The target is the PH domain of human unconventional myosin-X: EALKQGWLHKKGGGSSTLSRRNWKKRWFVLRQSKLMYFENDSEEKLKGTVEVRTAKEIIDNTTKENGIDIIMADRTFHLIAESPEDASQWFSVLSQVHA

The starting design is a 72-residue minibinder: MSALERELAVMQHRLRMFLGRFERFLEQMRAQGPTEESREELERYKRKVELIEEQIRKLEEAVERERRQQQQ

Computed backbone of the complex, before any changes:
């Protein structure tokens, strides 16, 4: 049972500079401590998984109003929610899992 | 503690962390003098504080409603 799920924009990953600069819309699902993201809400194509409990910090992004950064040891996930309310809900549930 | 009370506590912590970052930014701005870029960043900090504070006010109201309902 998911703690929260929904669409977020994520700054791209991968090997190319162009891919890393692009914002991608992904379907995010938080189950227990794992934040998974998929190409779409069918959940057929898993694009990645974040173990939230190992994050160094979850913070607000000052560049975007609805932005959340998940700082991991090896990279930072830059996320943008659809609204301030959605951002607050994501921040809350991620922070509770992280604590 | 209720789910709403936990959410409120998390958001209060969020504001505390963000205000700490803001204070350090202000110290840097004061030491180095304002620039076009730092003035823009200042406005982004102010706007984010307002957004977080608004979410906290909404949660405080929700917690108050929950508490009054439990007393009836």
């Amino acid at each position: 049972e998911a703690l929260k799920q929904g669409w977020l924009h994520k700054k791209g990953g991968g090997s190319s500079t162009l891919s890393r600069r692009n914002w991608k819309k992904r379907w995010f699902v938080l189950r227990q401590s794992k934040l998974m993201y998929f190409e779409n809400d069918s959940e057929e194509k898993l694009k990645g998984t974040v173990e939230v409990r190992t994050a160094k910090e979850i913070i607000d992004n000052t560049t975007k109003e609805n932005g959340i950064d998940i700082i991991m040891a090896d990279r930072t996930f830059h996320l943008i929610a659809e609204s301030p309310e959605d951002a607050s809900q994501w921040f809350s549930v991620l922070s509770q899992v992280h604590a | 503690m209720s789910a709403l009370e936990r959410e409120l506590a998390v958001m209060q912590h969020r504001l505390r962390m963000f205000l700490g970052r803001f204070e350090r930014f202000l110290e840097q701005m004061r030491a180095q003098g304002p620039t076009e870029e730092s003035r823009e960043e200042l406005e982004r900090y102010k706007r984010k504080v307002e957004l977080i504070e608004e979410q906290i006010r909404k949660l405080e109201e929700a917690v108050e409603r929950e508490r009054r309902q439990q007393q009836q």

The binder lays two helices across a site with two parts. One is a target strand and loop carrying D60, T62, T63 and E65, a polar, acidic stretch met by binder residues including R14, R44, R47 and K48. The other is a target helix presenting P84, S88, F91 and Q96, met by binder residues including V10, M11 and L51.

All structures and effects on binding here are computational predictions, not measurements. Each variant is built on the best design so far, called the parent sequence, and compared with it. Residues belong to the binder unless marked as the target's.

Would M17R be a gain or a loss for binding to the target?

Result: A large predicted loss. M17, in the first helix, only grazes target E57. Arginine might seem a natural partner for that acid, yet the variant cannot be placed reliably on the target, so no new contacts explain the loss.

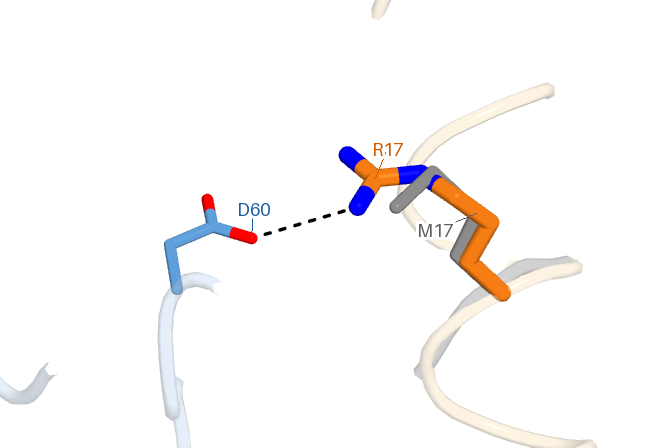
M17R near target D60, with the old binder laid onto the new pose, the old side chain in gray, the new one in orange and the target in blue. In every panel, a dashed line is a polar contact in that particular model; the text goes by what most predictions agree on, which may be fewer bonds.

Following L51F, how does the binder compare with the parent sequence?

Result: It is predicted to bind worse. L51, in the second helix, rests against target P84. With the bulkier phenylalanine the binding position becomes uncertain, suggesting that this sequence does not readily accommodate the ring.

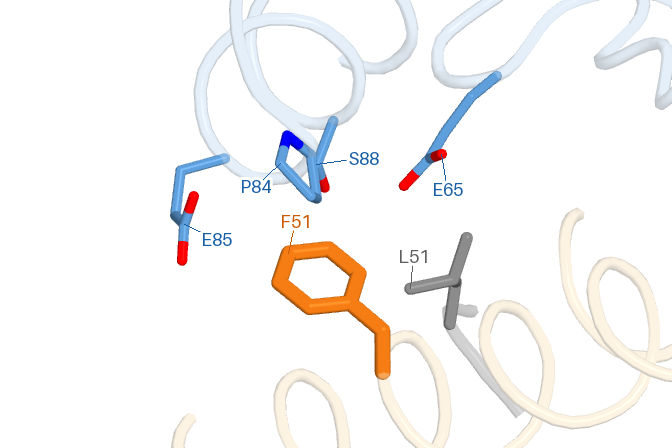
L51F beside target E65, P84, E85 and S88.

Would M11Q+M29R+L51F be a step backward for this binder?

Result: No, a predicted step forward, and this becomes the parent sequence. F51 lies across target P84, E85 and S88, where leucine reached only P84. Q11 sits more lightly against target S88 than methionine does, and position 29 has no lasting contact before or after. Elsewhere, E7 gains hydrogen bonds to target S92 and Q96, and V10 meets target F91. Since L51F alone is unfavorable, its companions matter. Perhaps easing position 11 away from target S88 lets the ring settle, but neither companion is tested alone.

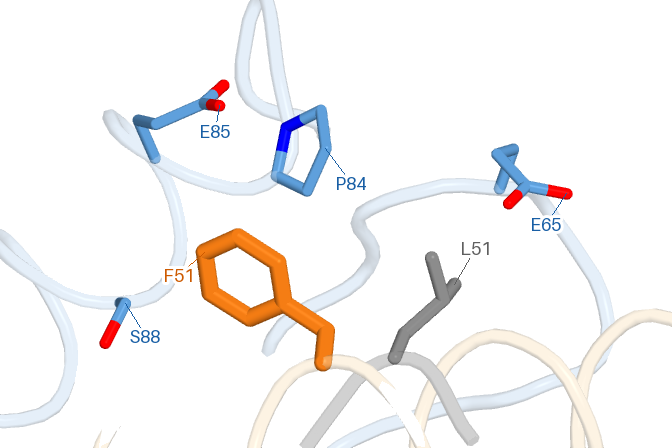
The L51F mutation of this variant, with target E65, P84, E85 and S88.

Would M17H+R44N+F51N be a gain or a loss?

Result: A predicted loss. R44 hydrogen-bonds to the backbone of target T62 and T63 and lies along that loop, whereas the shorter N44 keeps only the bond to T62. N51 bonds to target E65 but covers less of the target helix, and position 17 stays peripheral. E7 also loses its hydrogen bonds. No single mutation can be assigned the blame.

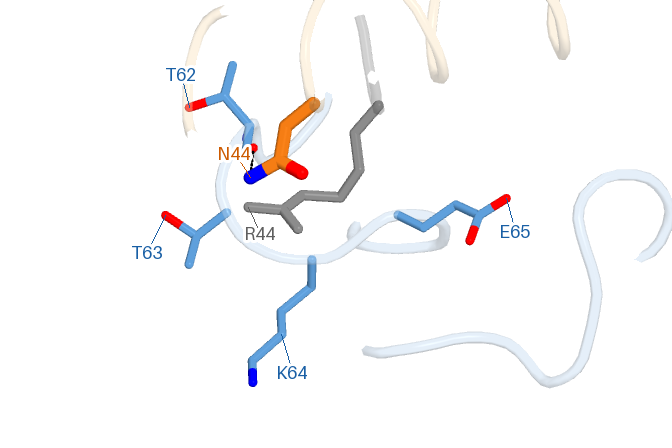
R44N beside target T62, T63, K64 and E65.

Following E7M+H13L+F51A, how does binding compare with that of the parent sequence?

Result: It is predicted to be far worse. Methionine cannot reproduce the hydrogen bonds from E7 to target S92 and Q96, and the small A51 scarcely reaches target P84. Position 13 stays out of steady contact, while V10 loses its packing. The changes at 7 and 51 are the likely causes, though their shares are unknown.

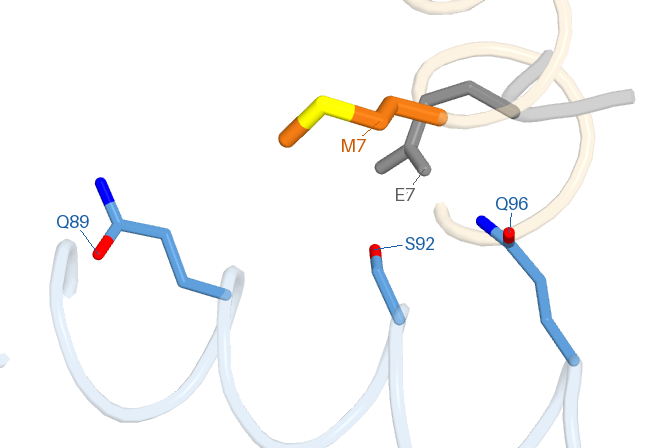
E7M beside target Q89, S92 and Q96.

Would F51R be a step backward?

Result: Yes, predicted binding worsens sharply. The ring's contacts with target P84, E85 and S88 give way to a complex with no dependable arrangement. A flexible, charged side chain is probably a poor substitute for a flat, nonpolar face against proline.

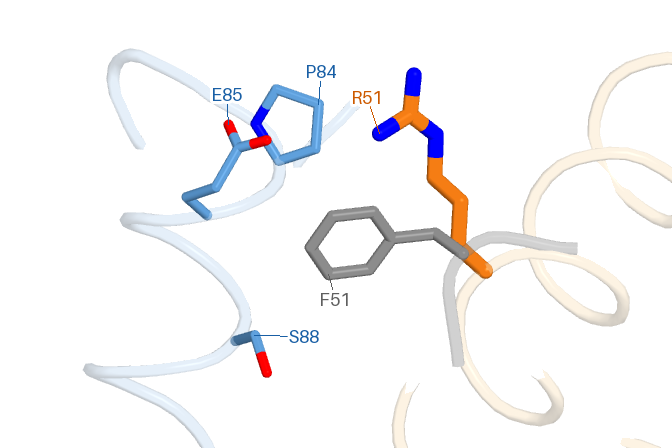
F51R beside target P84, E85 and S88.

Would R44Q be a gain or a loss for binding?

Result: A large predicted loss. R44 holds the target loop from T62 to E65, and with glutamine the binder finds no clear seat. Arginine's reach, positive charge and ability to donate hydrogen bonds to the backbone may all matter here.

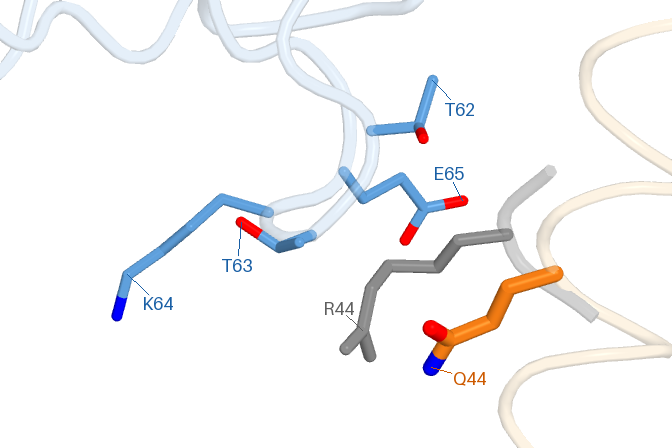
R44Q beside target T62, T63, K64 and E65.

Following Y45N, how does the binder compare with the parent sequence?

Result: It is predicted to bind comparably, and the mutation is not kept. Tyrosine leans on target T62, which asparagine only brushes. R44 loses part of its hold on the loop, but new packing by M17 on target F91 and by R21 on target I59 and T62 may compensate.

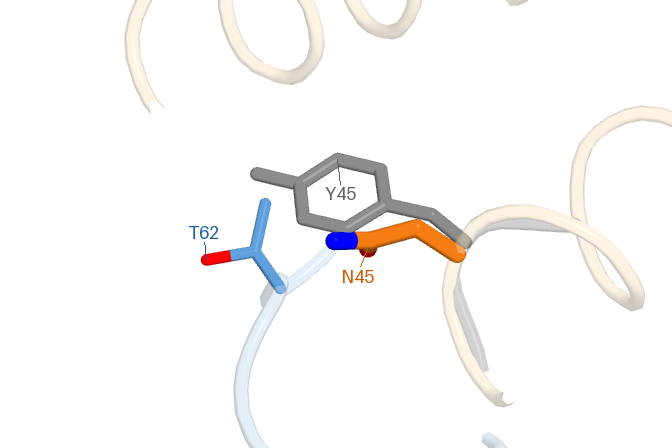
Y45N beside target T62.

Would F18H+Y45M+F51L set this binder back?

Result: Yes, modelled binding is much worse. In the parent sequence, F18 covers target D60 and T62, Y45 also meets that threonine, and F51 lies on the target helix. Replacing them together leaves no trustworthy placement, and their separate effects cannot be read.

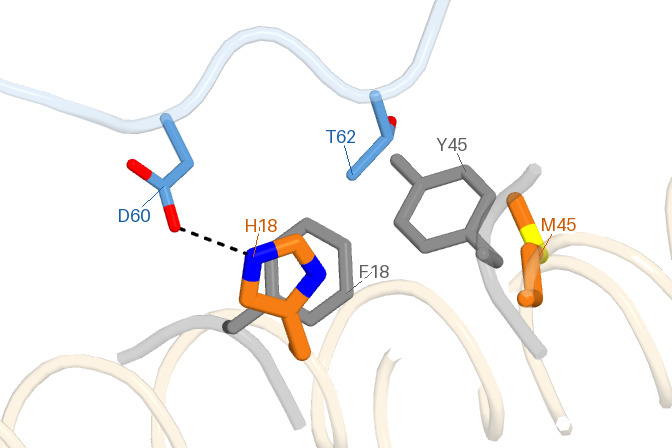
F18H+Y45M beside target D60 and T62.

Would R21Q be a gain or a loss?

Result: A predicted gain, carried forward into the parent sequence. Glutamine keeps arginine's hydrogen bond to the backbone of target D60, so that bond needs no positive charge. K48 gains a bond to the backbone of target G67, while E7 loses its bond to target Q96. These exchanges do not clearly explain the improvement.

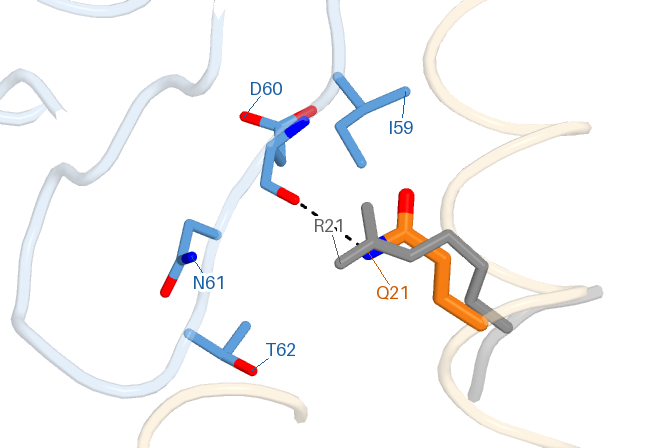
R21Q beside target I59, D60, N61 and T62.

Following F51Q, how does the binder compare with the parent sequence?

Result: It is predicted to bind far worse. Glutamine still meets target P84 but no longer target E85, and K48 loses its salt bridge to target D60 and its bond to target G67. The ring may therefore help position the second helix as well as provide local packing.

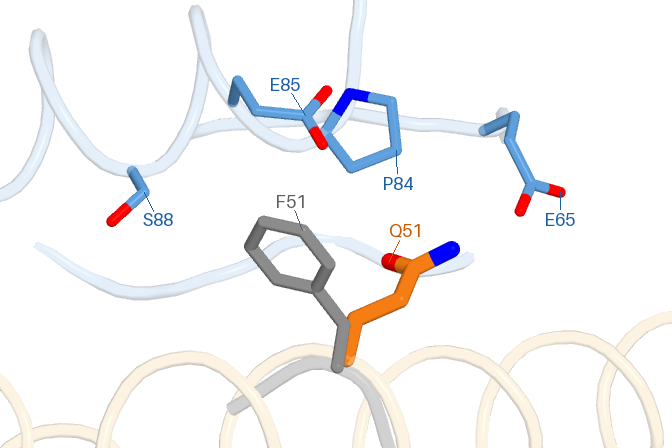
F51Q beside target E65, P84, E85 and S88.

Would Q12A+Q21R+F51R be a step backward?

Result: Yes, a long one in the prediction. Q12 has no stable target contact, Q21 bonds to the backbone of target D60, and F51 covers target P84 and E85. The variant's placement is too uncertain to give new contacts. F51R is the main suspect, given its earlier effect alone.

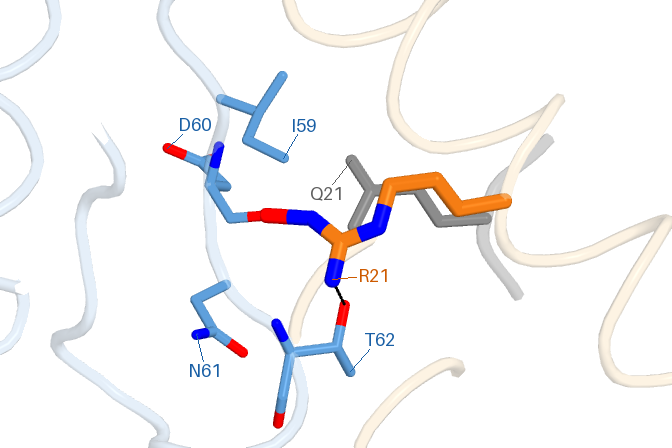
Q21R beside target I59, D60, N61 and T62.

Would F51R alone be a gain or a loss, now that Q21 is in place?

Result: A large predicted loss. Arginine reaches target P84 but gives up the ring's packing against target E85, and it forms no salt bridge with that acid. New contacts along the first helix, including R6 with target Q96, evidently do not make up the difference.

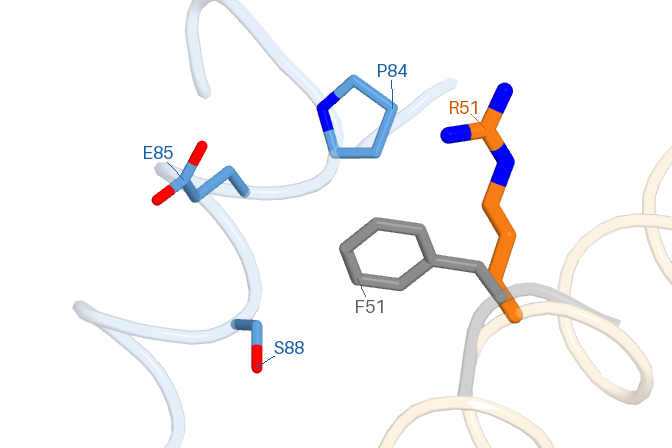
F51R with target P84, E85 and S88.

Following R47Y, how does binding compare with that of the parent sequence?

Result: It is computed to be much worse. R47 forms a salt bridge with target E65, whereas the uncharged tyrosine merely skims target P84. E41 and R44 also lose some loop contacts. Charge pairing seems to help secure this part of the interface.

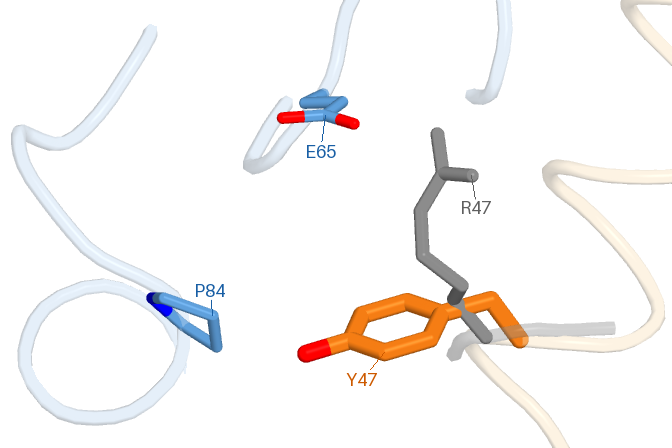
R47Y beside target E65 and P84.

Would F18N be a step backward for this binder?

Result: No, predicted binding improves, and the variant becomes the parent sequence. Phenylalanine presses against target D60 and T62, while asparagine stays against D60 and adds a hydrogen bond to it. A small polar donor plausibly suits this aspartate better than a nonpolar ring. Among other shifts, E7 regains its bond to target Q96, and K48 trades its salt bridge with target D60 for a hydrogen bond to target T62.

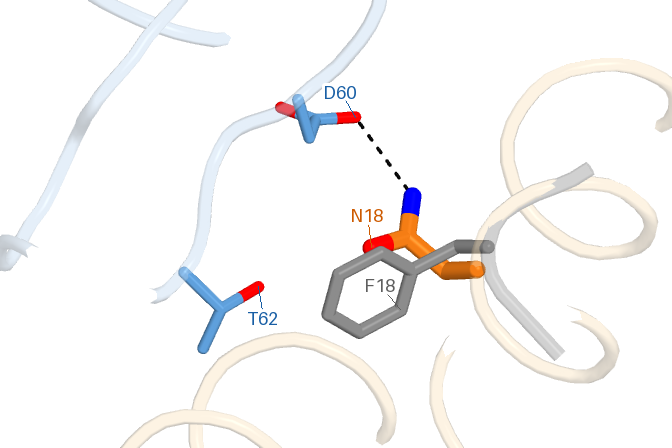
F18N beside target D60 and T62.

Would Q32N be a gain or a loss for binding?

Result: Neither one, by prediction, so the parent sequence stays. Neither amide makes lasting contact with the target, and the loss of packing between K48 and target T62 appears to cost little.

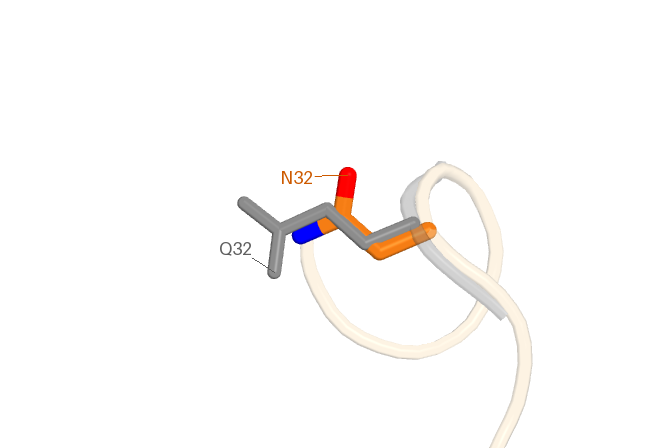
Q32N, with no target residue close enough to be drawn.

Following Q21R, how does the binder compare with the parent sequence?

Result: It is expected to bind comparably, and Q21 stays. Arginine exchanges the backbone bond to target D60 for a salt bridge with target E57 and packing against target I59. Glutamine's earlier advantage does not reappear with N18 present, suggesting that the preference here depends on neighboring residues.

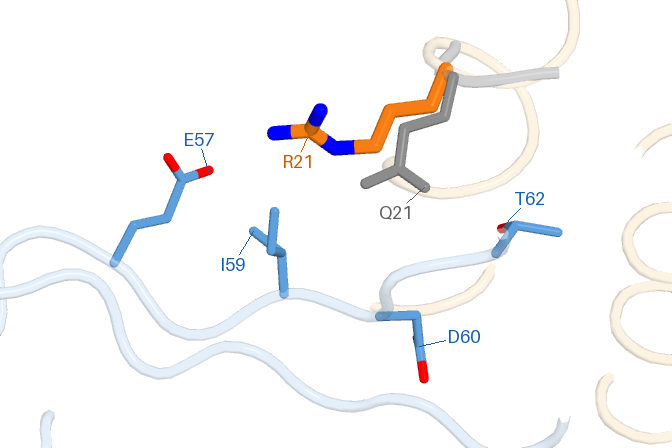
Q21R beside target E57, I59, D60 and T62.

Would E7Q be a step backward?

Result: Yes, predicted binding worsens. Glutamate hydrogen-bonds to target S92 and Q96, but the similarly sized glutamine makes only glancing contact with them. V10 also shifts from target Q96 to target S95. The carboxylate, a stronger hydrogen-bond acceptor, probably makes the difference, consistent with methionine also losing these bonds.

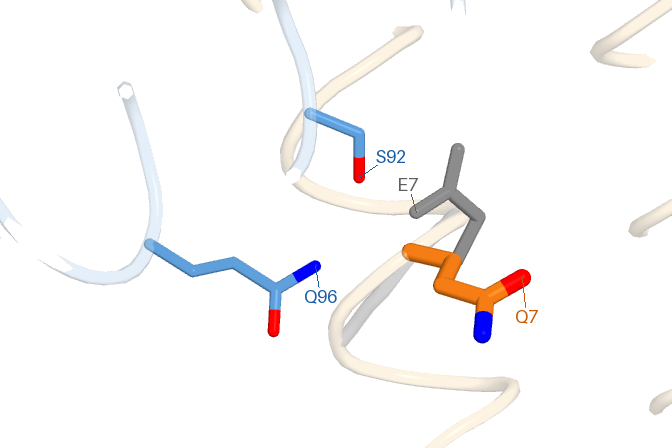
E7Q beside target S92 and Q96.

With N18 in the parent sequence, would F51R be a gain or a loss?

Result: A large predicted loss. Arginine again retains contact with target P84 and loses it with target E85. Although some contacts form elsewhere, Q11 loses its bond to target S88, and M17 and N18 lose packing against target F91 and D60, respectively. The effect seems to spread to the other binder helix.

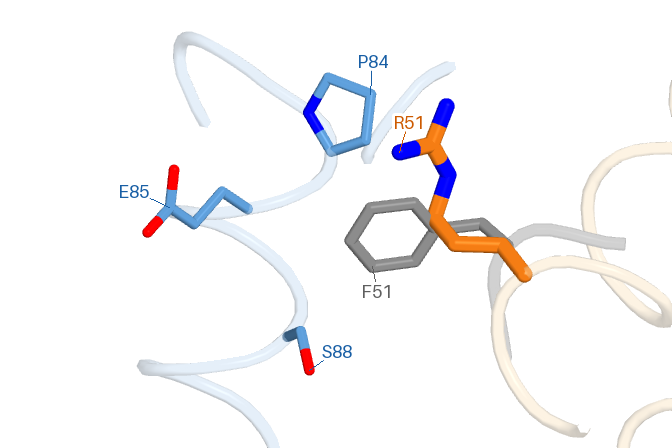
F51R near target P84, E85 and S88.

The best design overall carries M11Q+F18N+R21Q+M29R+L51F: MSALERELAVQQHRLRMNLGQFERFLEQRRAQGPTEESREELERYKRKVEFIEEQIRKLEEAVERERRQQQQ

Its interface is modelled with confidence, and it is predicted to bind far better than the starting design.

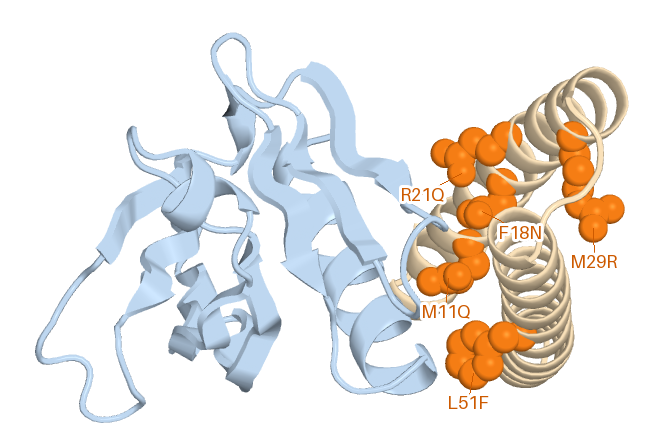
The whole final complex, with the target in pale blue, the binder in pale orange and the side chains that differ from the start as orange spheres.

Along the target's acidic strand and loop, the predictions favor positive charges and hydrogen-bond donors. These include arginine at 44 for the backbone of target T62 and T63, arginine at 47 for target E65, and asparagine at 18 for target D60. R14 and K48 also engage that aspartate, though neither is varied. Position 21 takes glutamine or, with N18 present, arginine, while positions 32 and 45 each tolerate asparagine where it is tried.

Along the target helix, the predictions favor glutamate at 7 for target S92 and Q96, and phenylalanine at 51 against target P84 and E85, with the nonpolar V10 and M17 resting on target F91. The ring at 51 is favored only in sequences that also carry M11Q+M29R. In that setting, the predictions argue against a polar or charged residue at 51, a shorter neutral side chain at 44, or removing the charge at 7 or 47. Arginine at 17, tried in the starting design, is also strongly disfavored: a nearby target acid is not reason enough to add a positive charge.